# Reading a nanobody interface, one step at a time

Our starting design is a nanobody set against a GST C-terminal domain-containing protein from *Coemansia erecta*.

Target sequence: MVARQVELRTQINDVYELALMHKIGSTEERKIVMEKFAGAARAIIRYHEKVLEANGGNGHYFGDRVTYMDIVVLAFFCALNGQIAADMPQALDFFSEQSAPLLNKVYTTTAREPALAEFVASFRK

Starting nanobody: QVQLVESGGGLVQAGGSLRLSCAASGYTSRIKVMGWYRQAPGKERELVAGISTRLGITYYADSVKGRFTISRDNAKNTVYLQMNSLKPEDTAVYYCAAYRYGRGLQEYWGQGTQVTVSS

Predicted structure:
């Protein structure tokens, strides 16, 4: 449980770093960073889609209710669709519903939680 | 929240070297990228070098490639800019910057340190 949480946060933090390096870099550096971003995204998707499939593909990492890892994915997709897309539009293609269907299901399922509505709304600015 | 303090600026002859330091304090664990910008009188601030905090990916402006090296001490939350083969056109105020994503882009800036390169 805790080891899987740390792993997901580390993977997401690497995506954040790569998106920011893409934002500040020149055209040449952006190509290199894009390749690294694609690799990081594929690693997240490959591992976590299998984990989610093992839980029945129901929009939750654990059981049938919202838990911490679901909220981590919610925060990531909120940032991805907001500021990361503004800085690096190509990032959306790597985490599309076609590429990451079960991760996207965690995002949409968790975003429906009324208790998280203000959290979700805070990413629009 | 995050405070950035630069040091190491000064006056140096062309061809000389300086090492700038930027110490970060406060909520530093979520900083993802740090970098150095510079602003010469009458010019816009420009990115000089950047480094990602975990992956160690670096960026350099073309004007400084091969002469400047950015590095990071993770234990001290400190970023360095080693400036070699300095030229008069490197004269500027050098600013440290730090970036993170949160509920938007968060930017933090130091107060700047003067670098003057005499011919």
């Amino acid at each position: 449980m805790v080891a899987r949480q740390v792993e997901l946060r580390t993977q997401i933090n690497d995506v954040y770093e790569l998106a920011l390096m893409h934002k500040i870099g020149s055209t040449e550096e952006r190509k290199i960073v894009m390749e690294k971003f694609a690799g990081a995204a594929r690693a997240i998707i490959r591992y976590h889609e299998k984990v989610l499939e093992a839980n029945g593909g129901n929009g939750h990492y654990f059981g049938d209710r919202v838990t911490y890892m679901d909220i981590v994915v919610l925060a990531f997709f909120c940032a991805l669709n907001g500021q990361i897309a503004a800085d690096m539009p190509q990032a959306l293609d790597f985490f599309s519903e076609q590429s990451a269907p079960l991760l996207n299901k965690v995002y949409t399922t968790t975003a429906r939680e009324p208790a998280l509505a203000e959290f979700v709304a805070s990413f629009r600015k | 929240q995050v405070q950035l303090v630069e040091s190491g600026g000064g006056l140096v002859q062309a061809g000389g070297s300086l090492r700038l330091s930027c110490a970060a304090s406060g909520y530093t664990s979520r900083i993802k990228v740090m970098g150095w910008y510079r602003q010469a009188p009458g010019k816009e601030r420009e990115l000089v070098a950047g480094i990602s905090t975990r992956l160690g990916i670096t960026y350099y402006a073309d004007s400084v490639k091969g002469r400047f090296t950015i590095s990071r001490d993770n234990a001290k939350n400190t970023v360095y800019l080693q400036m070699n083969s300095l030229k008069p056109e490197d004269t500027a105020v050098y600013y440290c910057a730090a970036y993170r994503y949160g509920r938007g882009l968060q930017e933090y800036w130091g107060q700047g340190t003067q670098v003057t390169v005499s011919s």

All three binding loops meet the target helix bearing Tyr16, Glu17, Leu20 and Met21, and CDR3 reaches onward to the target's Gln83 and Phe123. Numbering is sequential along each chain, with no antibody scheme. Every structure and binding effect here is computed, not measured. Each step starts from the working design, the best so far, and its swaps are dropped unless we say otherwise.

## 1. V33M

Val33 in CDR1 rests on the target's Leu20 and Met21. What does V33M do to binding strength?

Predicted strength falls sharply. No reliable pose emerges, perhaps because the longer methionine lacks room.

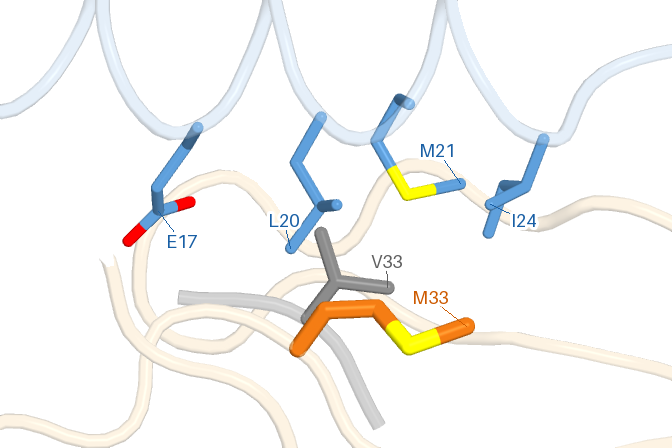
V33M beside target Leu20 and Met21, with the old side chain gray, the new orange and the target blue. Each close-up shows one of several predicted models, with close polar atoms joined by dashes; some don't hold up in repeat predictions, and the text doesn't count them.

## 2. Y101W

Tyr101 in CDR3 lies among target Tyr16, Ala19, Leu20, Gln83 and Ile84, hydrogen-bonding to Asp87. Is Y101W predicted to bind better?

No, about equally. Tryptophan loses Ala19 and Asp87 but keeps the others, suggesting that aromatic packing matters more than the hydrogen bond.

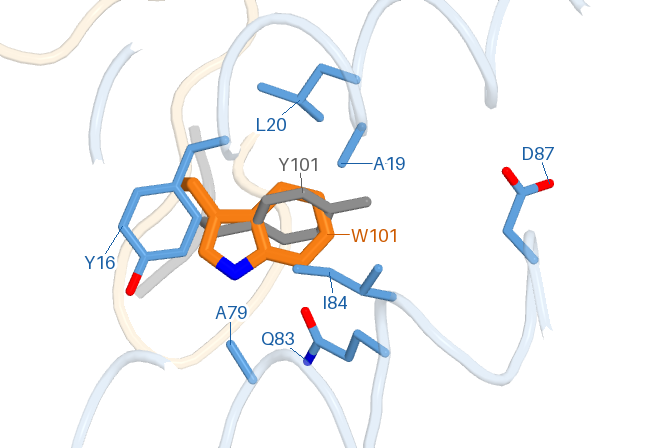
Y101W among target Tyr16, Leu20, Gln83, Ile84 and Asp87.

## 3. R54K

Arg54 in CDR2 forms a salt bridge with target Asp14 and a backbone hydrogen bond to Glu17. Does R54K make a better or worse binder?

Neither; the prediction is comparable. Lysine preserves both interactions, so either positive side chain seems to serve.

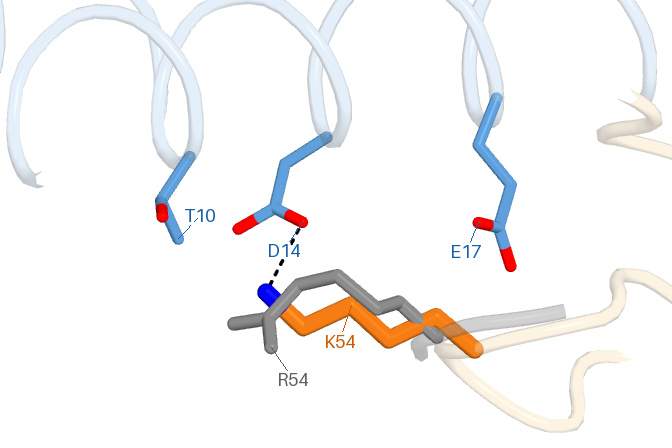
R54K with target Thr10, Asp14 and Glu17.

## 4. Y99S

Tyr99 in CDR3 leans on target Leu20. How does Y99S affect binding?

Modelled binding weakens greatly, and the nanobody finds no convincing position. Serine is probably too small and polar to cover that leucine.

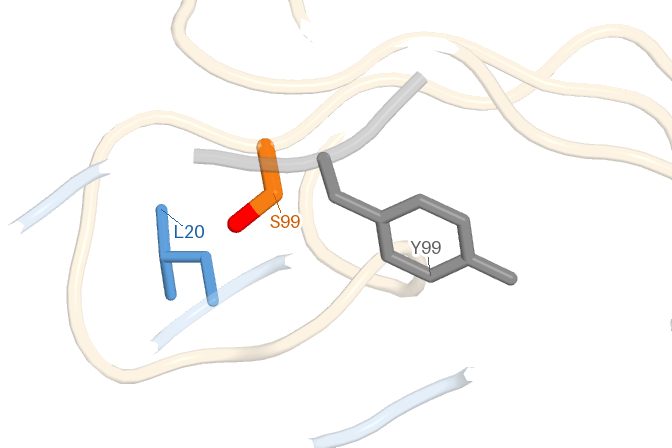
Y99S next to target Leu20.

## 5. L55E

Leu55 in CDR2 sits against target Asp14, Glu17 and Leu18. Should we expect L55E to bind better?

No, it is predicted far worse, with no dependable pose. The target's two acids would plausibly repel glutamate, which also suits Leu18 poorly.

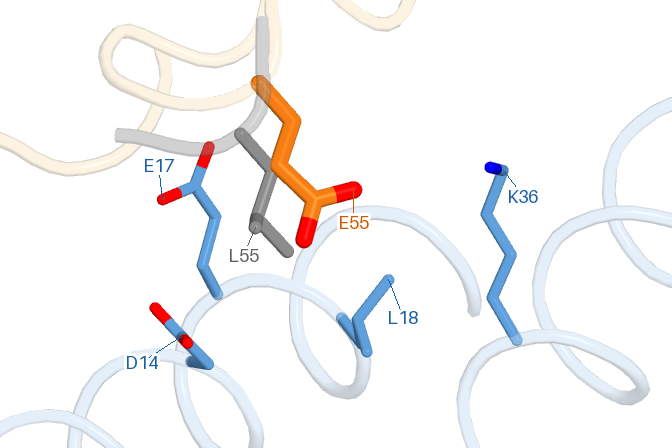
L55E near target Asp14, Glu17, Leu18 and Lys36.

## 6. K32T and G50I

Lys32 in CDR1 runs along target Asn13, Tyr16, Glu17 and Leu20, while Gly50 in CDR2 grazes target Met21 and Ile24. Do K32T and G50I together help or hurt?

They hurt badly in the prediction, leaving the placement uncertain. Threonine may fall short or isoleucine may crowd the helix; we cannot separate the two.

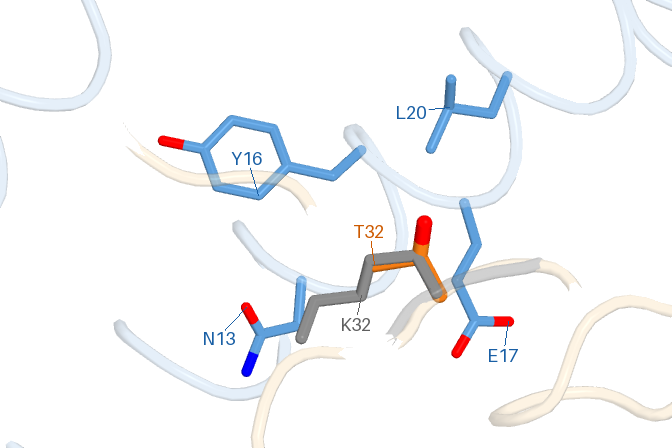
K32T overlaid on the working design's pose, with target Asn13, Tyr16, Glu17 and Leu20.

## 7. Y101R

Recall that the binder's Tyr101 touches target Asp87 as well as Tyr16, Leu20 and Ile84. What is the impact of Y101R?

Computed binding drops steeply, and no trustworthy pose remains. Arginine could in principle pair with the aspartate, but it likely replaces the ring poorly among hydrophobic neighbors.

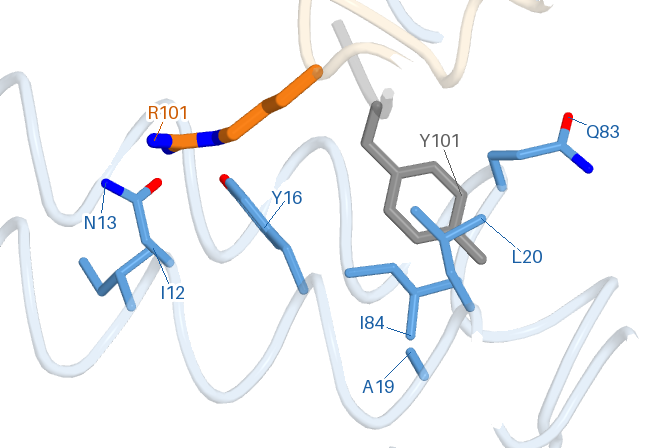
Y101R overlaid on the working design's pose, with target Tyr16, Leu20, Gln83 and Ile84.

## 8. V33Y and G50L

The binder's Val33 meets target Leu20 and Met21, and its Gly50 skims Met21 and Ile24. Is V33Y with G50L predicted to be better?

No, far worse, without a settled pose. Both swaps add bulk near the target's Met21, so crowding by either is plausible.

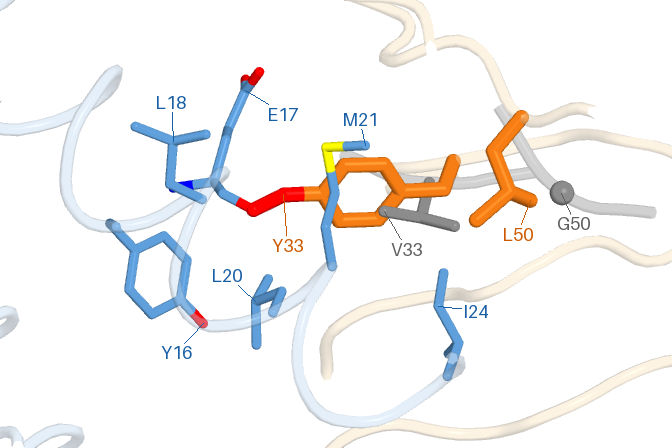
V33Y and G50L facing target Leu20, Met21 and Ile24.

## 9. T53L and Q106L

Thr53 in CDR2 hydrogen-bonds to target Glu17; Gln106 in CDR3 has no lasting target contact. Would you call T53L with Q106L better or worse?

Better, by prediction, and both swaps enter the working design. Leu53 only brushes Glu17, and Leu106 still has no steady partner. The binder's Ile57 and Arg103 lose target Met21 and Phe119, respectively. These contacts do not explain the gain, and neither swap can take sole credit.

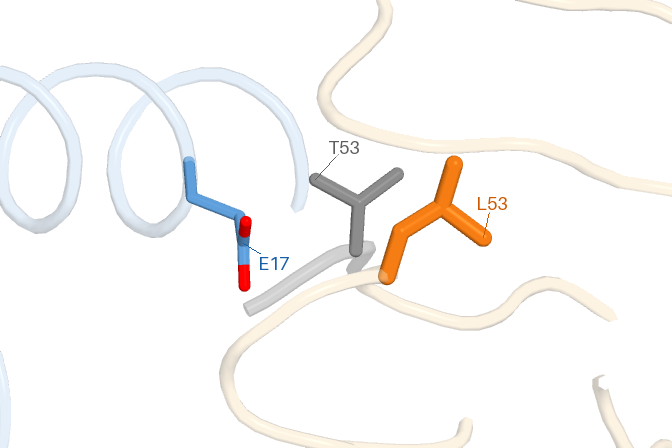
T53L beside target Glu17.

## 10. R103F

Arg103 in CDR3 now rests on target Ser122. What happens to binding with R103F?

Predicted strength decreases. Phenylalanine keeps Ser122 and adds target Phe123, so packing alone does not explain it. Arginine's charge or polarity may be useful here.

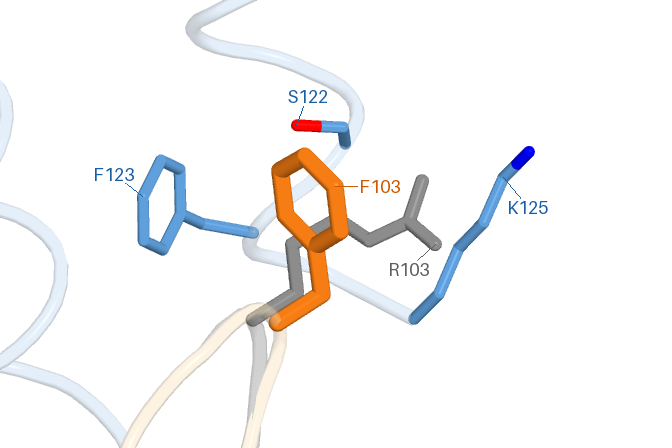
R103F near target Ser122, Phe123 and Lys125.

## 11. S52T and Y101W

Ser52 in CDR2 hydrogen-bonds to target Glu17 and touches Met21; the binder's Tyr101 spans the target patch around Tyr16 and Ile84. Is S52T with Y101W expected to bind better?

No, much worse, with no clear placement. Y101W alone is tolerated in the starting design, so suspicion falls on threonine's extra methyl, though the combination could be responsible.

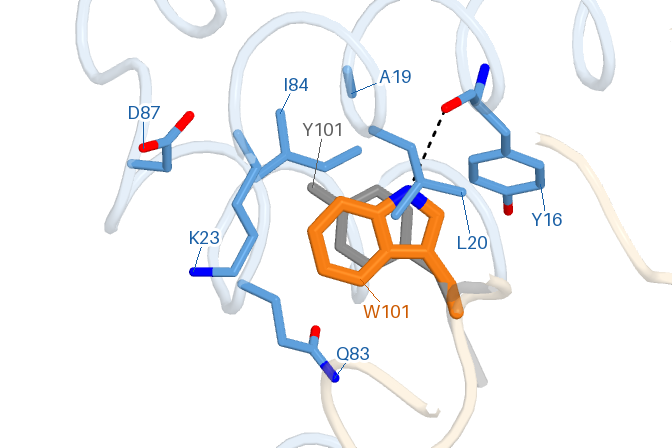
Y101W with target Tyr16, Leu20, Lys23, Gln83 and Asp87.

## 12. G50I and Y101N

The binder's Gly50 lightly touches target Met21 and Ile24, while its Tyr101 covers Tyr16, Leu20 and Ile84. Do G50I and Y101N give a better or worse binder?

A far worse one in the model, lacking a credible pose. Added bulk at 50, the missing ring at 101, or both could be the cause.

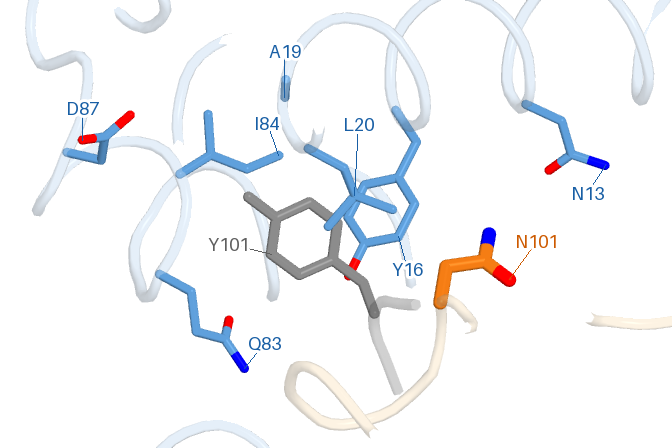
Y101N among target Tyr16, Leu20, Ile84 and Asp87.

## 13. Y59V

Tyr59 in CDR2 lies over target Gly25, Ser26 and Glu29. How does Y59V change binding strength?

Predicted strength rises greatly, and the swap joins the working design. Valine keeps Gly25 and Glu29 and trades Ser26 for target Met21 and Ile24, while the binder's Tyr60 gains a backbone hydrogen bond to Glu29. A compact hydrophobic side chain apparently lets this strand settle closer.

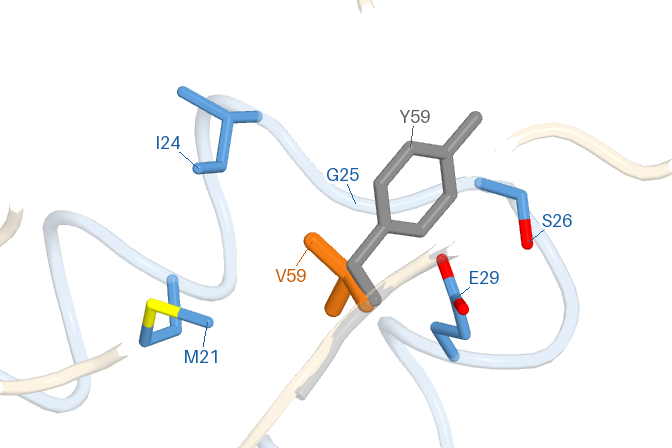
Y59V with target Met21, Ile24, Gly25, Ser26 and Glu29.

## 14. I57F and R103Y

Ile57 in CDR2 touches target Lys36, and Arg103 in CDR3 touches target Ser122. Is I57F with R103Y predicted to be better?

No, far worse. The rings add target Leu18 and Phe123, respectively, while the binder's Tyr99 loses a contact with Ile24. That hardly explains so large a drop, though step 10 suggests that losing arginine contributes.

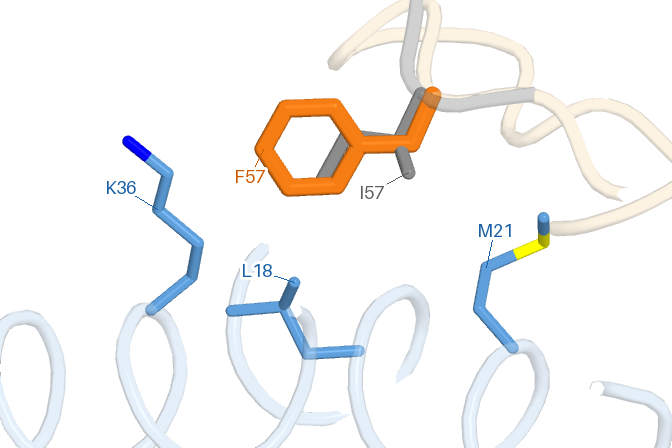
I57F near target Leu18, Met21 and Lys36.

## 15. Y101P

The binder's Tyr101 still links target Tyr16, Ala19 and Leu20 with Gln83, Ile84 and Asp87. Does Y101P improve or weaken the binder?

It weakens predicted binding severely. Proline retains only Tyr16, and the binder's Tyr60 loses its bond to target Glu29, although its Lys65 gains a salt bridge there. The lost aromatic surface is the likely cause, and proline may also distort the loop.

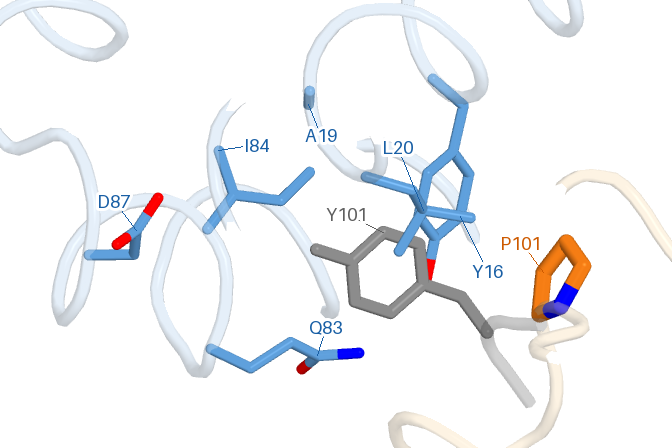
Y101P with target Tyr16, Leu20, Gln83 and Asp87.

## 16. L55V

The binder's Leu55 contacts target Asp14, Glu17 and Leu18. What effect does L55V have?

Modelled binding strength falls a long way. Valine keeps Asp14 and Glu17, including the backbone hydrogen bond, but misses Leu18; the binder's Tyr99 also loses target Ile24. Alongside L55E, this suggests that the position needs both hydrophobicity and reach.

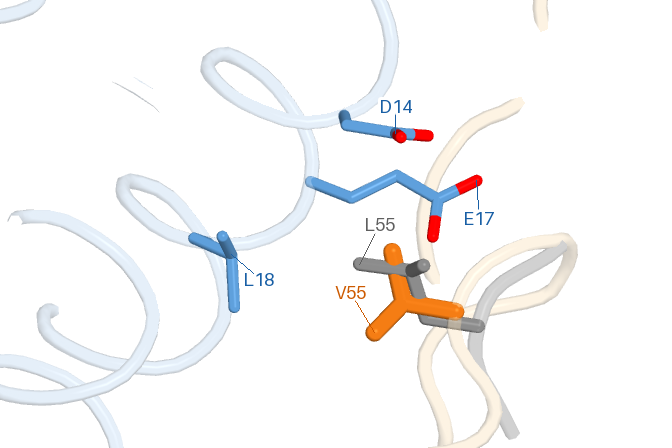
L55V beside target Asp14, Glu17 and Leu18.

## 17. S52N and G102S

The binder's Ser52 bonds to target Glu17 beside Met21, and Gly102 in CDR3 just reaches target Phe123. Should S52N with G102S bind better?

No, the prediction is far worse, with no reliable arrangement. As in step 11, position 52 may lack room, but the loop could equally need glycine's flexibility.

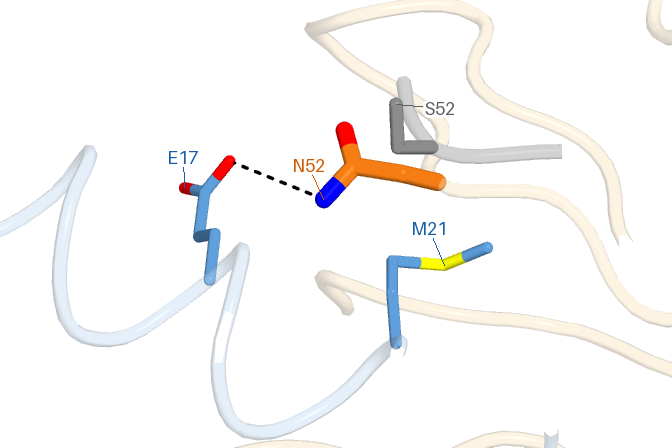
S52N with target Glu17 and Met21.

## 18. K32Q

Lys32 in CDR1 now hydrogen-bonds to target Asn13 and lies along Tyr16, Glu17 and Leu20. Does K32Q make a better or worse binder?

A better one, as computed, and we keep the swap. Glutamine gives up Asn13 but holds the rest. The binder's Arg103 regains target Phe123, while its Leu55 and Tyr99 lose packing against Glu17 and Ile24, respectively. The contacts offer no clear reason; perhaps a neutral side chain costs less to bury.

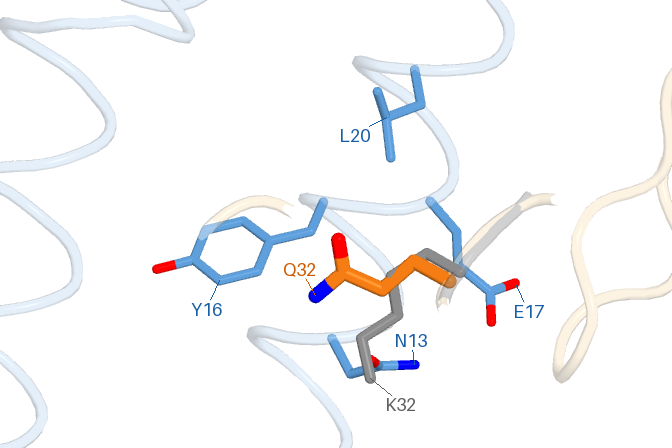
K32Q with target Asn13, Tyr16, Glu17 and Leu20.

## What this target asks of a binder

The best design carries K32Q, T53L, Y59V and Q106L, and is predicted to bind far better than the start.

Final nanobody: QVQLVESGGGLVQAGGSLRLSCAASGYTSRIQVMGWYRQAPGKERELVAGISLRLGITVYADSVKGRFTISRDNAKNTVYLQMNSLKPEDTAVYYCAAYRYGRGLLEYWGQGTQVTVSS

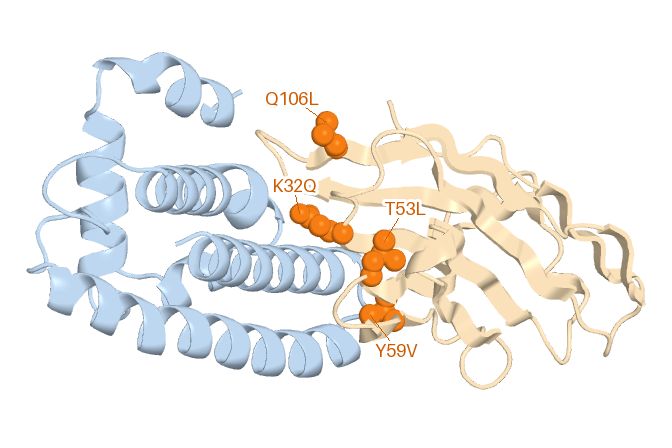
The final complex, with the target pale blue, the binder pale orange and the changed side chains as orange spheres.

The predictions favor a close hydrophobic fit over the target's Leu20, Met21 and Ile24, supplied by the binder's compact Val33 and Val59, framework Leu47 and aromatic Tyr99. Binder position 101 calls for a large ring, tyrosine or tryptophan, to bridge the target's Tyr16 and Ile84.

Around the target's acidic Asp14 and Glu17, they favor a small serine at binder position 52, a positive residue at 54, and a leucine at 55 long enough to reach Leu18. Glutamine is preferred to lysine at 32, and arginine to phenylalanine at 103. The leucines at 53 and 106 are supported only as a pair.

They argue against enlarging binder position 33, shortening or acidifying 55, and removing the rings at 99 or 101. Larger residues at 50, 52, 57 and 102 also look risky, although that evidence comes only from paired swaps.